# Mutating an antibody Fv against RusA

The starting design was an antibody Fv that lay across strands, loops and a helix of RusA, a crossover junction endodeoxyribonuclease from Aquificota. All structures and outcomes here were computed, not measured.

Target sequence: MRRREDIVLFLSTLPVPKSNRYIRRKNGQVFKPARVLHWESRALWEIRNQFDGDGFKKPVSVEVYFFLPDRRKRDIDNMLKTLWDILEKANVIANDNLIFATKTVKVPKSGTSGTVIVIKPFRNPKRVIEEYRLHLEEFKKELST

Starting design: VH: EVQLLESGGGLVQPGGSLRLSCAASGFTSSNGLMSWVRQAPGKGLEWVSAITYRGGNKYYADSVKGRFTISRDNSKNTLYLQMNSLRAEDTAVYYCAKGLTTSAYWGQGTLVTVSS VL: DIQMTQSPSSLSASVGDRVTITCRASQSEPGALNWYQQKPGKAPKLLIYAIMLLSSGVPSRFSGSGSGTDFTLTISSLQPEDFATYYCQQFDAQNPNTFGQGTKVEIK

Numbering runs sequentially along each chain. Heavy-chain CDR-H2 surrounded target Asp52 with hydrogen bonds and reached the backbone of target Arg48 and Asn49. CDR-H1 rested against the target's N-terminus, where heavy-chain Lys98 paired with target Glu5. Light-chain Ala32 and Phe91 met target Phe10, while CDR-L2 covered target Tyr65, Phe67 and Val116. This design was the first baseline, meaning the best design so far.

## 1. Heavy-chain leucine 100 to alanine and threonine 101 to valine

Heavy-chain Leu100 only grazed target Gln50, and Thr101 grazed target Val8 and Phe10. The mutant was predicted to bind more tightly and became the baseline.

The new valine packed against target Val8 and Phe10, while the alanine brushed Val8. Light-chain Met52 and Ala93 gained contacts with target Val107 and Gln50, respectively. Exchanging a hydroxyl for a methyl probably suited the hydrophobic strand, although removing the leucine's bulk may also have helped.

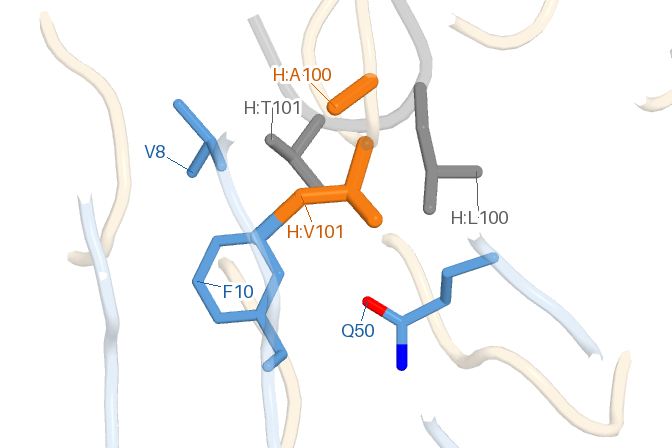
Heavy-chain leucine 100 to alanine and threonine 101 to valine, with old side chains gray, new ones orange, and target Val8, Phe10 and Gln50 blue. Each close-up shows one of several predicted models, with close polar atoms joined by dashes; the description keeps to bonds found in a majority of the models.

## 2. Heavy-chain arginine 54 to leucine and light-chain tyrosine 49 to valine

Heavy-chain Arg54 hydrogen-bonded to target Asp52 and formed a salt bridge with target Asp54. Light-chain Tyr49 leaned on target Val8. Predicted affinity was lower, so the baseline stayed.

The valine still reached target Val8. The leucine kept its backbone bond and packing with target Asp52 but could not replace arginine's polar side-chain contacts, a plausible cost beside an acidic loop.

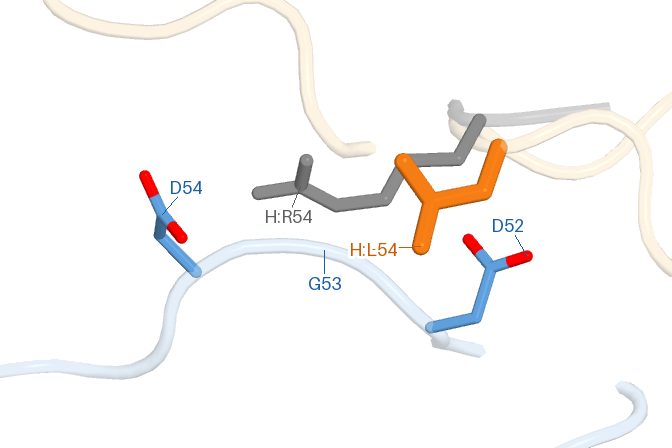
Heavy-chain arginine 54 to leucine, beside target Asp52, Gly53 and Asp54.

## 3. Heavy-chain asparagine 31 to serine and light-chain isoleucine 51 to methionine

Heavy-chain Asn31 lay against target Phe51, and light-chain Ile51 just reached target Phe67. Computed binding was essentially unchanged, and neither mutation was kept.

The serine retained the packing and added a hydrogen bond to target Glu5. The methionine met target Phe67 more fully, and light-chain Pro30 reached target Phe10. The contacts did not explain why these additions brought no benefit.

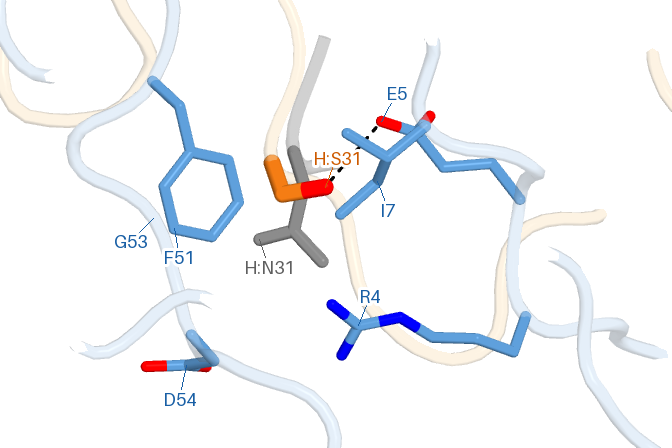
Heavy-chain asparagine 31 to serine, with target Arg4, Glu5, Ile7, Phe51, Gly53 and Asp54.

## 4. Heavy-chain glycine 26 to alanine and threonine 52 to alanine

Heavy-chain Gly26 skimmed target Arg3, while Thr52 hydrogen-bonded to target Asp52. The pair was computed to be unfavorable and was dropped.

Neither alanine held a steady contact, and the pose shifted. Heavy-chain Tyr53 gained packing on target Asp52, but heavy-chain Gly56 lost its bond to that residue and heavy-chain Arg54 lost its salt bridge. Removing the threonine hydroxyl may have loosened the surrounding network.

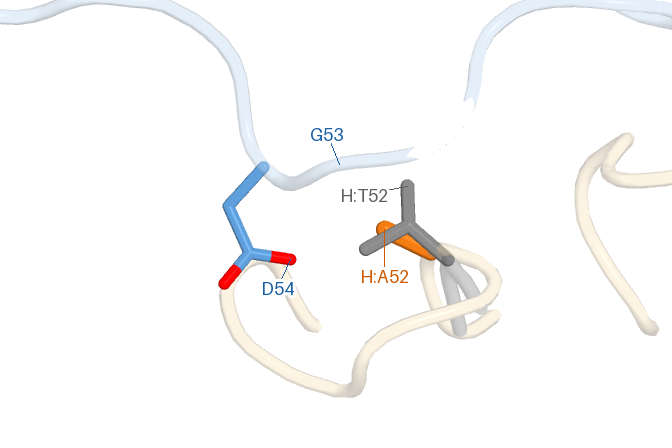
Heavy-chain threonine 52 to alanine near target Gly53 and Asp54, with the old binder laid onto the new pose.

## 5. Heavy-chain glycine 32 to lysine and glycine 55 to glutamate

These glycines made glancing contact with target Glu5 and Asp52, respectively. Predicted binding was far weaker, and the baseline stood.

The mutant could not be placed reliably, so its contacts were unknown. The loops may have needed glycine's small size or backbone freedom, and the glutamate may have been repelled by the target's acidic loop.

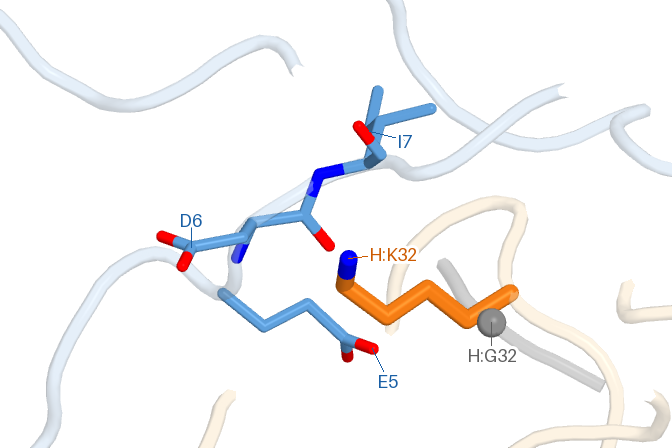
Heavy-chain glycine 32 to lysine, laid onto the earlier pose beside target Glu5, Asp6 and Ile7.

## 6. Heavy-chain threonine 52 to asparagine and asparagine 57 to aspartate

Heavy-chain Thr52 bonded to target Asp52, and Asn57 to the backbone of target Arg48. Computed binding went down sharply, and both mutations were discarded.

No dependable pose emerged. Aspartate lacks asparagine's side-chain hydrogen-bond donor and would bring negative charge toward target Asp52. The new asparagine may also have had the wrong geometry to replace the threonine hydroxyl.

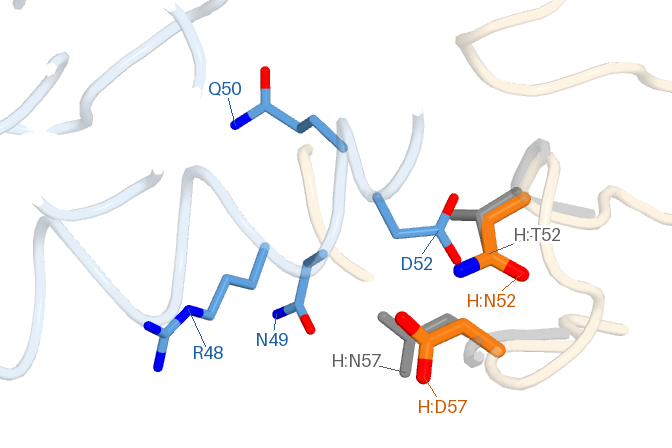
Heavy-chain threonine 52 to asparagine and asparagine 57 to aspartate, laid onto the earlier pose near target Arg48, Asn49, Gln50 and Asp52.

## 7. Heavy-chain serine 29 to phenylalanine and tyrosine 53 to glutamine

Heavy-chain Ser29 had no lasting target contact. Heavy-chain Tyr53 covered target Gly53 and bonded through its backbone to target Asp52. This mutant was predicted to bind much more weakly and was set aside.

Its placement was too uncertain to read contacts from. Glutamine may have been a poor substitute for a flat ring against glycine, or the bulky phenylalanine may have distorted CDR-H1.

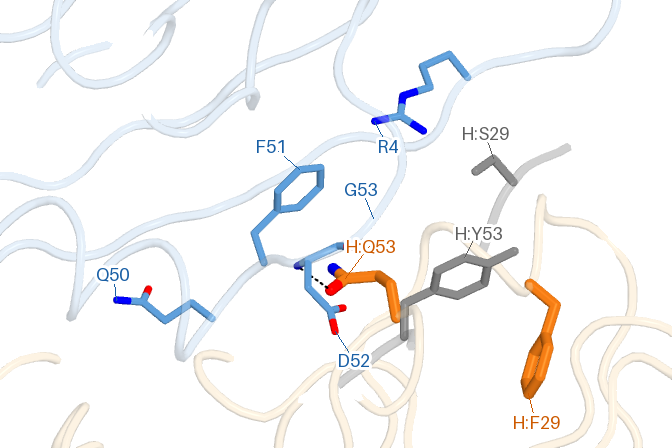
Heavy-chain serine 29 to phenylalanine and tyrosine 53 to glutamine, with target Arg4, Gln50, Phe51, Asp52 and Gly53.

## 8. Light-chain alanine 32 to valine and alanine 93 to proline

These alanines sat against target Phe10 and Gln50, respectively. Predicted affinity was higher, and both mutations entered the baseline.

The valine stayed on target Phe10. The proline contacted target Phe10, Glu46 and Gln50, and its backbone hydrogen-bonded to target Asn49. Larger nonpolar side chains probably filled the space between strand and helix better, though neither was tested alone.

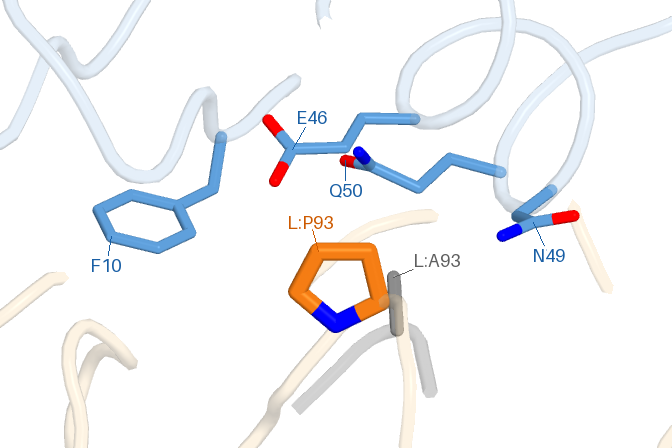
Light-chain alanine 93 to proline, among target Phe10, Glu46, Asn49 and Gln50.

## 9. Heavy-chain glycine 32 to leucine and glycine 99 to arginine

The backbone of heavy-chain Gly32 now bonded to target Glu5, whereas heavy-chain Gly99 had no consistent partner. The combination was computed to be strongly unfavorable and went no further.

There was no trustworthy pose to inspect. Both lysine and leucine at heavy-chain position 32 had now accompanied large losses, suggesting little room there, but each came with a second glycine replacement that could have been responsible.

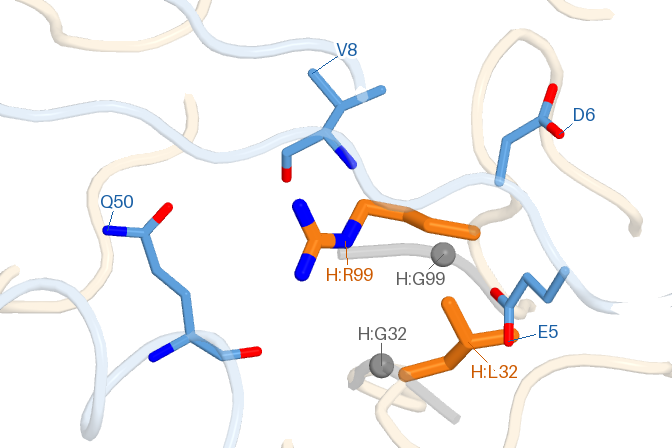
Heavy-chain glycine 32 to leucine and glycine 99 to arginine, laid onto the earlier pose near target Glu5, Asp6, Val8 and Gln50.

## 10. Light-chain glutamate 29 to serine and proline 93 to isoleucine

Light-chain Glu29 made no steady contact, while Pro93 touched target Phe10, Glu46 and Gln50 and bonded to target Asn49. Predicted affinity stayed about level, leaving the baseline in place.

The serine brushed target Thr112. The isoleucine packed against all of proline's partners but lacked its hydrogen bond, and heavy-chain Asn57 lost its bond to target Arg48. Nonpolar filling may therefore have mattered more than the proline ring itself.

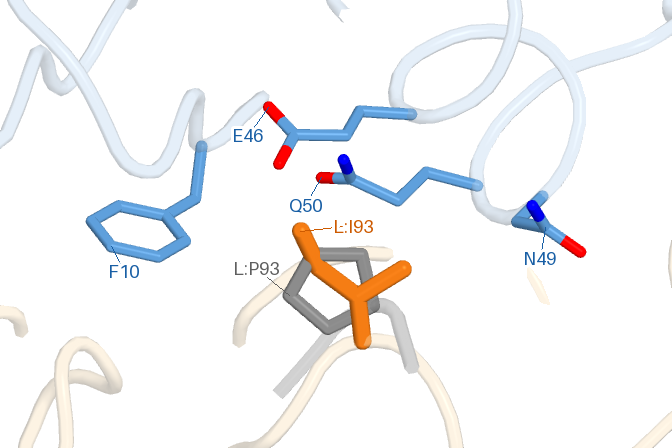
Light-chain proline 93 to isoleucine, with target Phe10, Glu46, Asn49 and Gln50.

## 11. Light-chain glutamate 29 to glutamine and isoleucine 51 to phenylalanine

Light-chain Glu29 lacked a regular partner, and Ile51 only grazed target Phe67. Computed binding went up, making this mutant the baseline.

The phenylalanine packed against target Phe67 and Thr112, and light-chain Gln94 gained a hydrogen bond to target Glu46. The ring probably spanned this patch better than isoleucine or methionine had. The new glutamine made no steady contact, although removing a charge could have contributed indirectly.

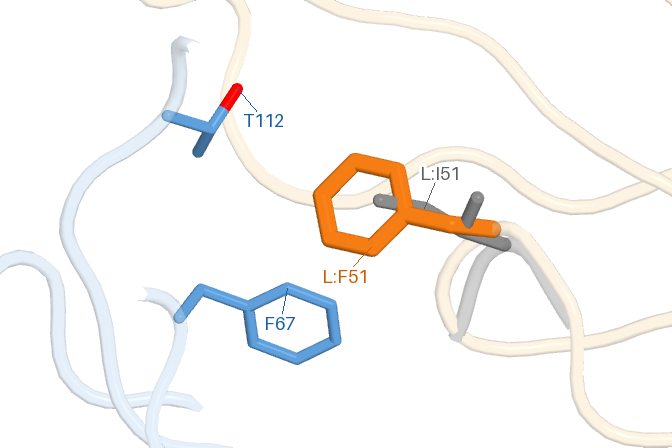
Light-chain isoleucine 51 to phenylalanine, beside target Phe67 and Thr112.

## 12. Heavy-chain glycine 26 to arginine and lysine 98 to glycine

Heavy-chain Gly26 shared a backbone hydrogen bond with target Arg3, and Lys98 formed the salt bridge to target Glu5. Predicted binding was about as strong as before, and the baseline was retained.

Neither replacement held onto the target. Heavy-chain Thr28 lost contacts with target Arg2 and Arg3, while light-chain Ser67 gained contacts with target Ser110. Either that gain compensated, or the lost N-terminal contacts had contributed little.

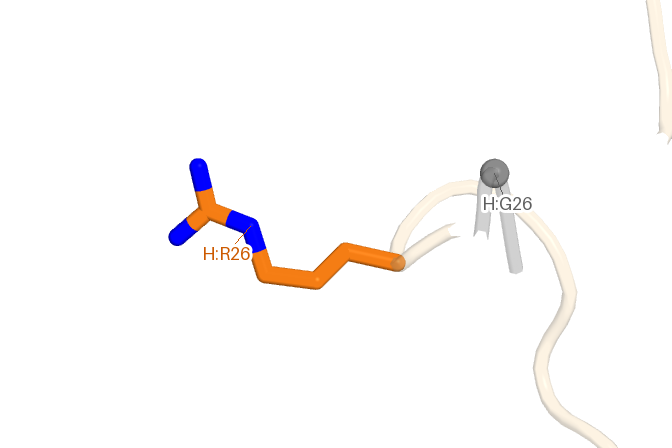
Heavy-chain glycine 26 to arginine, with the old binder laid onto the new pose and no target residue close enough to draw.

## 13. Heavy-chain glycine 26 to serine and light-chain tyrosine 49 to arginine

Heavy-chain Gly26 bonded to the backbone of target Arg3, and light-chain Tyr49 lightly touched target Val118. The mutant was predicted to bind more weakly and was not kept.

The serine's backbone bonded to target Arg2 instead, and heavy-chain Phe27 and Thr28 lost contacts with the target's N-terminus. The new arginine skimmed target Val8 and Val118. Since similar N-terminal losses had been tolerated in mutant 12, charge beside these valines seemed the likelier cause.

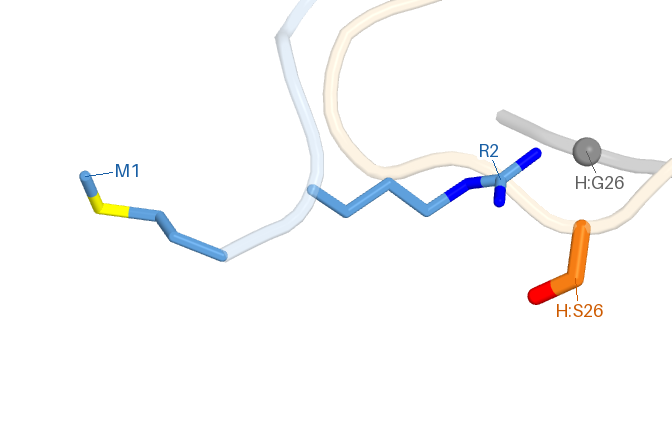
Heavy-chain glycine 26 to serine, near target Met1 and Arg2.

## 14. Heavy-chain threonine 52 to valine and light-chain phenylalanine 51 to proline

Heavy-chain Thr52 hydrogen-bonded to target Asp52, while light-chain Phe51 spanned target Phe67 and Thr112. Predicted affinity was lower, and the baseline held.

The valine packed against target Asn49 and Asp52 without the hydrogen bond, and the proline kept only target Phe67. Several CDR-H1 contacts also disappeared. Losing the hydroxyl, the aromatic ring or both probably accounted for the decline.

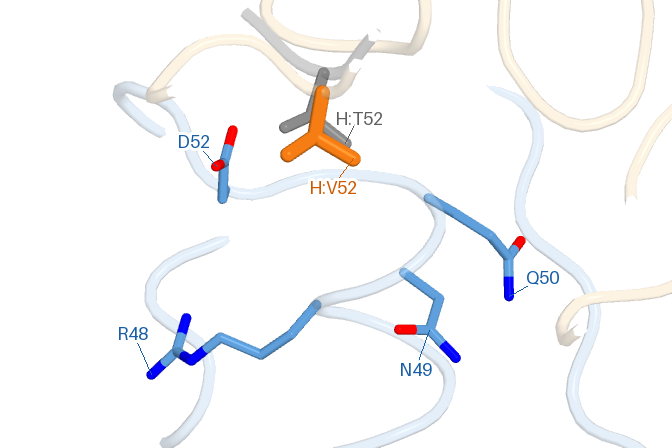
Heavy-chain threonine 52 to valine, with target Arg48, Asn49, Gln50 and Asp52.

## 15. Heavy-chain arginine 54 to lysine and light-chain alanine 50 to arginine

Heavy-chain Arg54 engaged target Asp52, Gly53 and Asp54, and light-chain Ala50 rested on target Val116. Computed binding went down steeply, and neither mutation was adopted.

The lysine preserved the salt bridge but lost the side-chain bonds to the target backbone. The new arginine contacted target Phe10, Phe67 and Val116 and bonded to the backbone of target Ser113, while CDR-H1 lost bonds to target Arg3 and Arg4. Burying a large charged group among hydrophobic residues may have compounded the lost bonds.

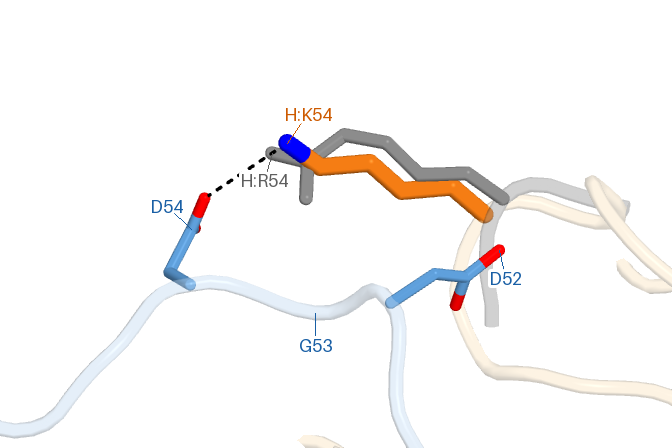
Heavy-chain arginine 54 to lysine, beside target Asp52, Gly53 and Asp54.

## The final design and what the target wants

Mutant 11 was the best overall, with far stronger predicted binding than the start and a moderately confident modelled interface. It carried heavy-chain Ala100 and Val101 and light-chain Gln29, Val32, Phe51 and Pro93.

Final design: VH: EVQLLESGGGLVQPGGSLRLSCAASGFTSSNGLMSWVRQAPGKGLEWVSAITYRGGNKYYADSVKGRFTISRDNSKNTLYLQMNSLRAEDTAVYYCAKGAVTSAYWGQGTLVTVSS VL: DIQMTQSPSSLSASVGDRVTITCRASQSQPGVLNWYQQKPGKAPKLLIYAFMLLSSGVPSRFSGSGSGTDFTLTISSLQPEDFATYYCQQFDPQNPNTFGQGTKVEIK

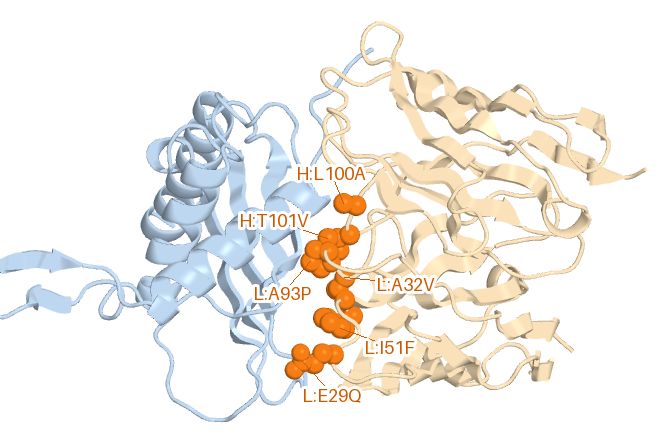
The final complex, with the target pale blue, the binder pale orange and side chains that differ from the start as orange spheres.

Because mutations came in pairs, individual preferences remained inferences. The predictions favored nonpolar packing around target Val8, Phe10 and Phe67: valine at heavy-chain 101 and light-chain 32, proline or isoleucine at light-chain 93, and an aromatic ring at light-chain 51. Around target Asp52, they favored keeping the hydrogen-bond network of heavy-chain Thr52, Tyr53, Arg54 and Asn57. Threonine to valine thus accompanied a gain on the hydrophobic strand but a loss at the acidic loop. The salt bridge to target Glu5 appeared more dispensable.

The predictions argued against large side chains at heavy-chain glycines 32, 55 and 99, negative charge in CDR-H2, and arginine at light-chain 49 or 50, facing the target's hydrophobic strands.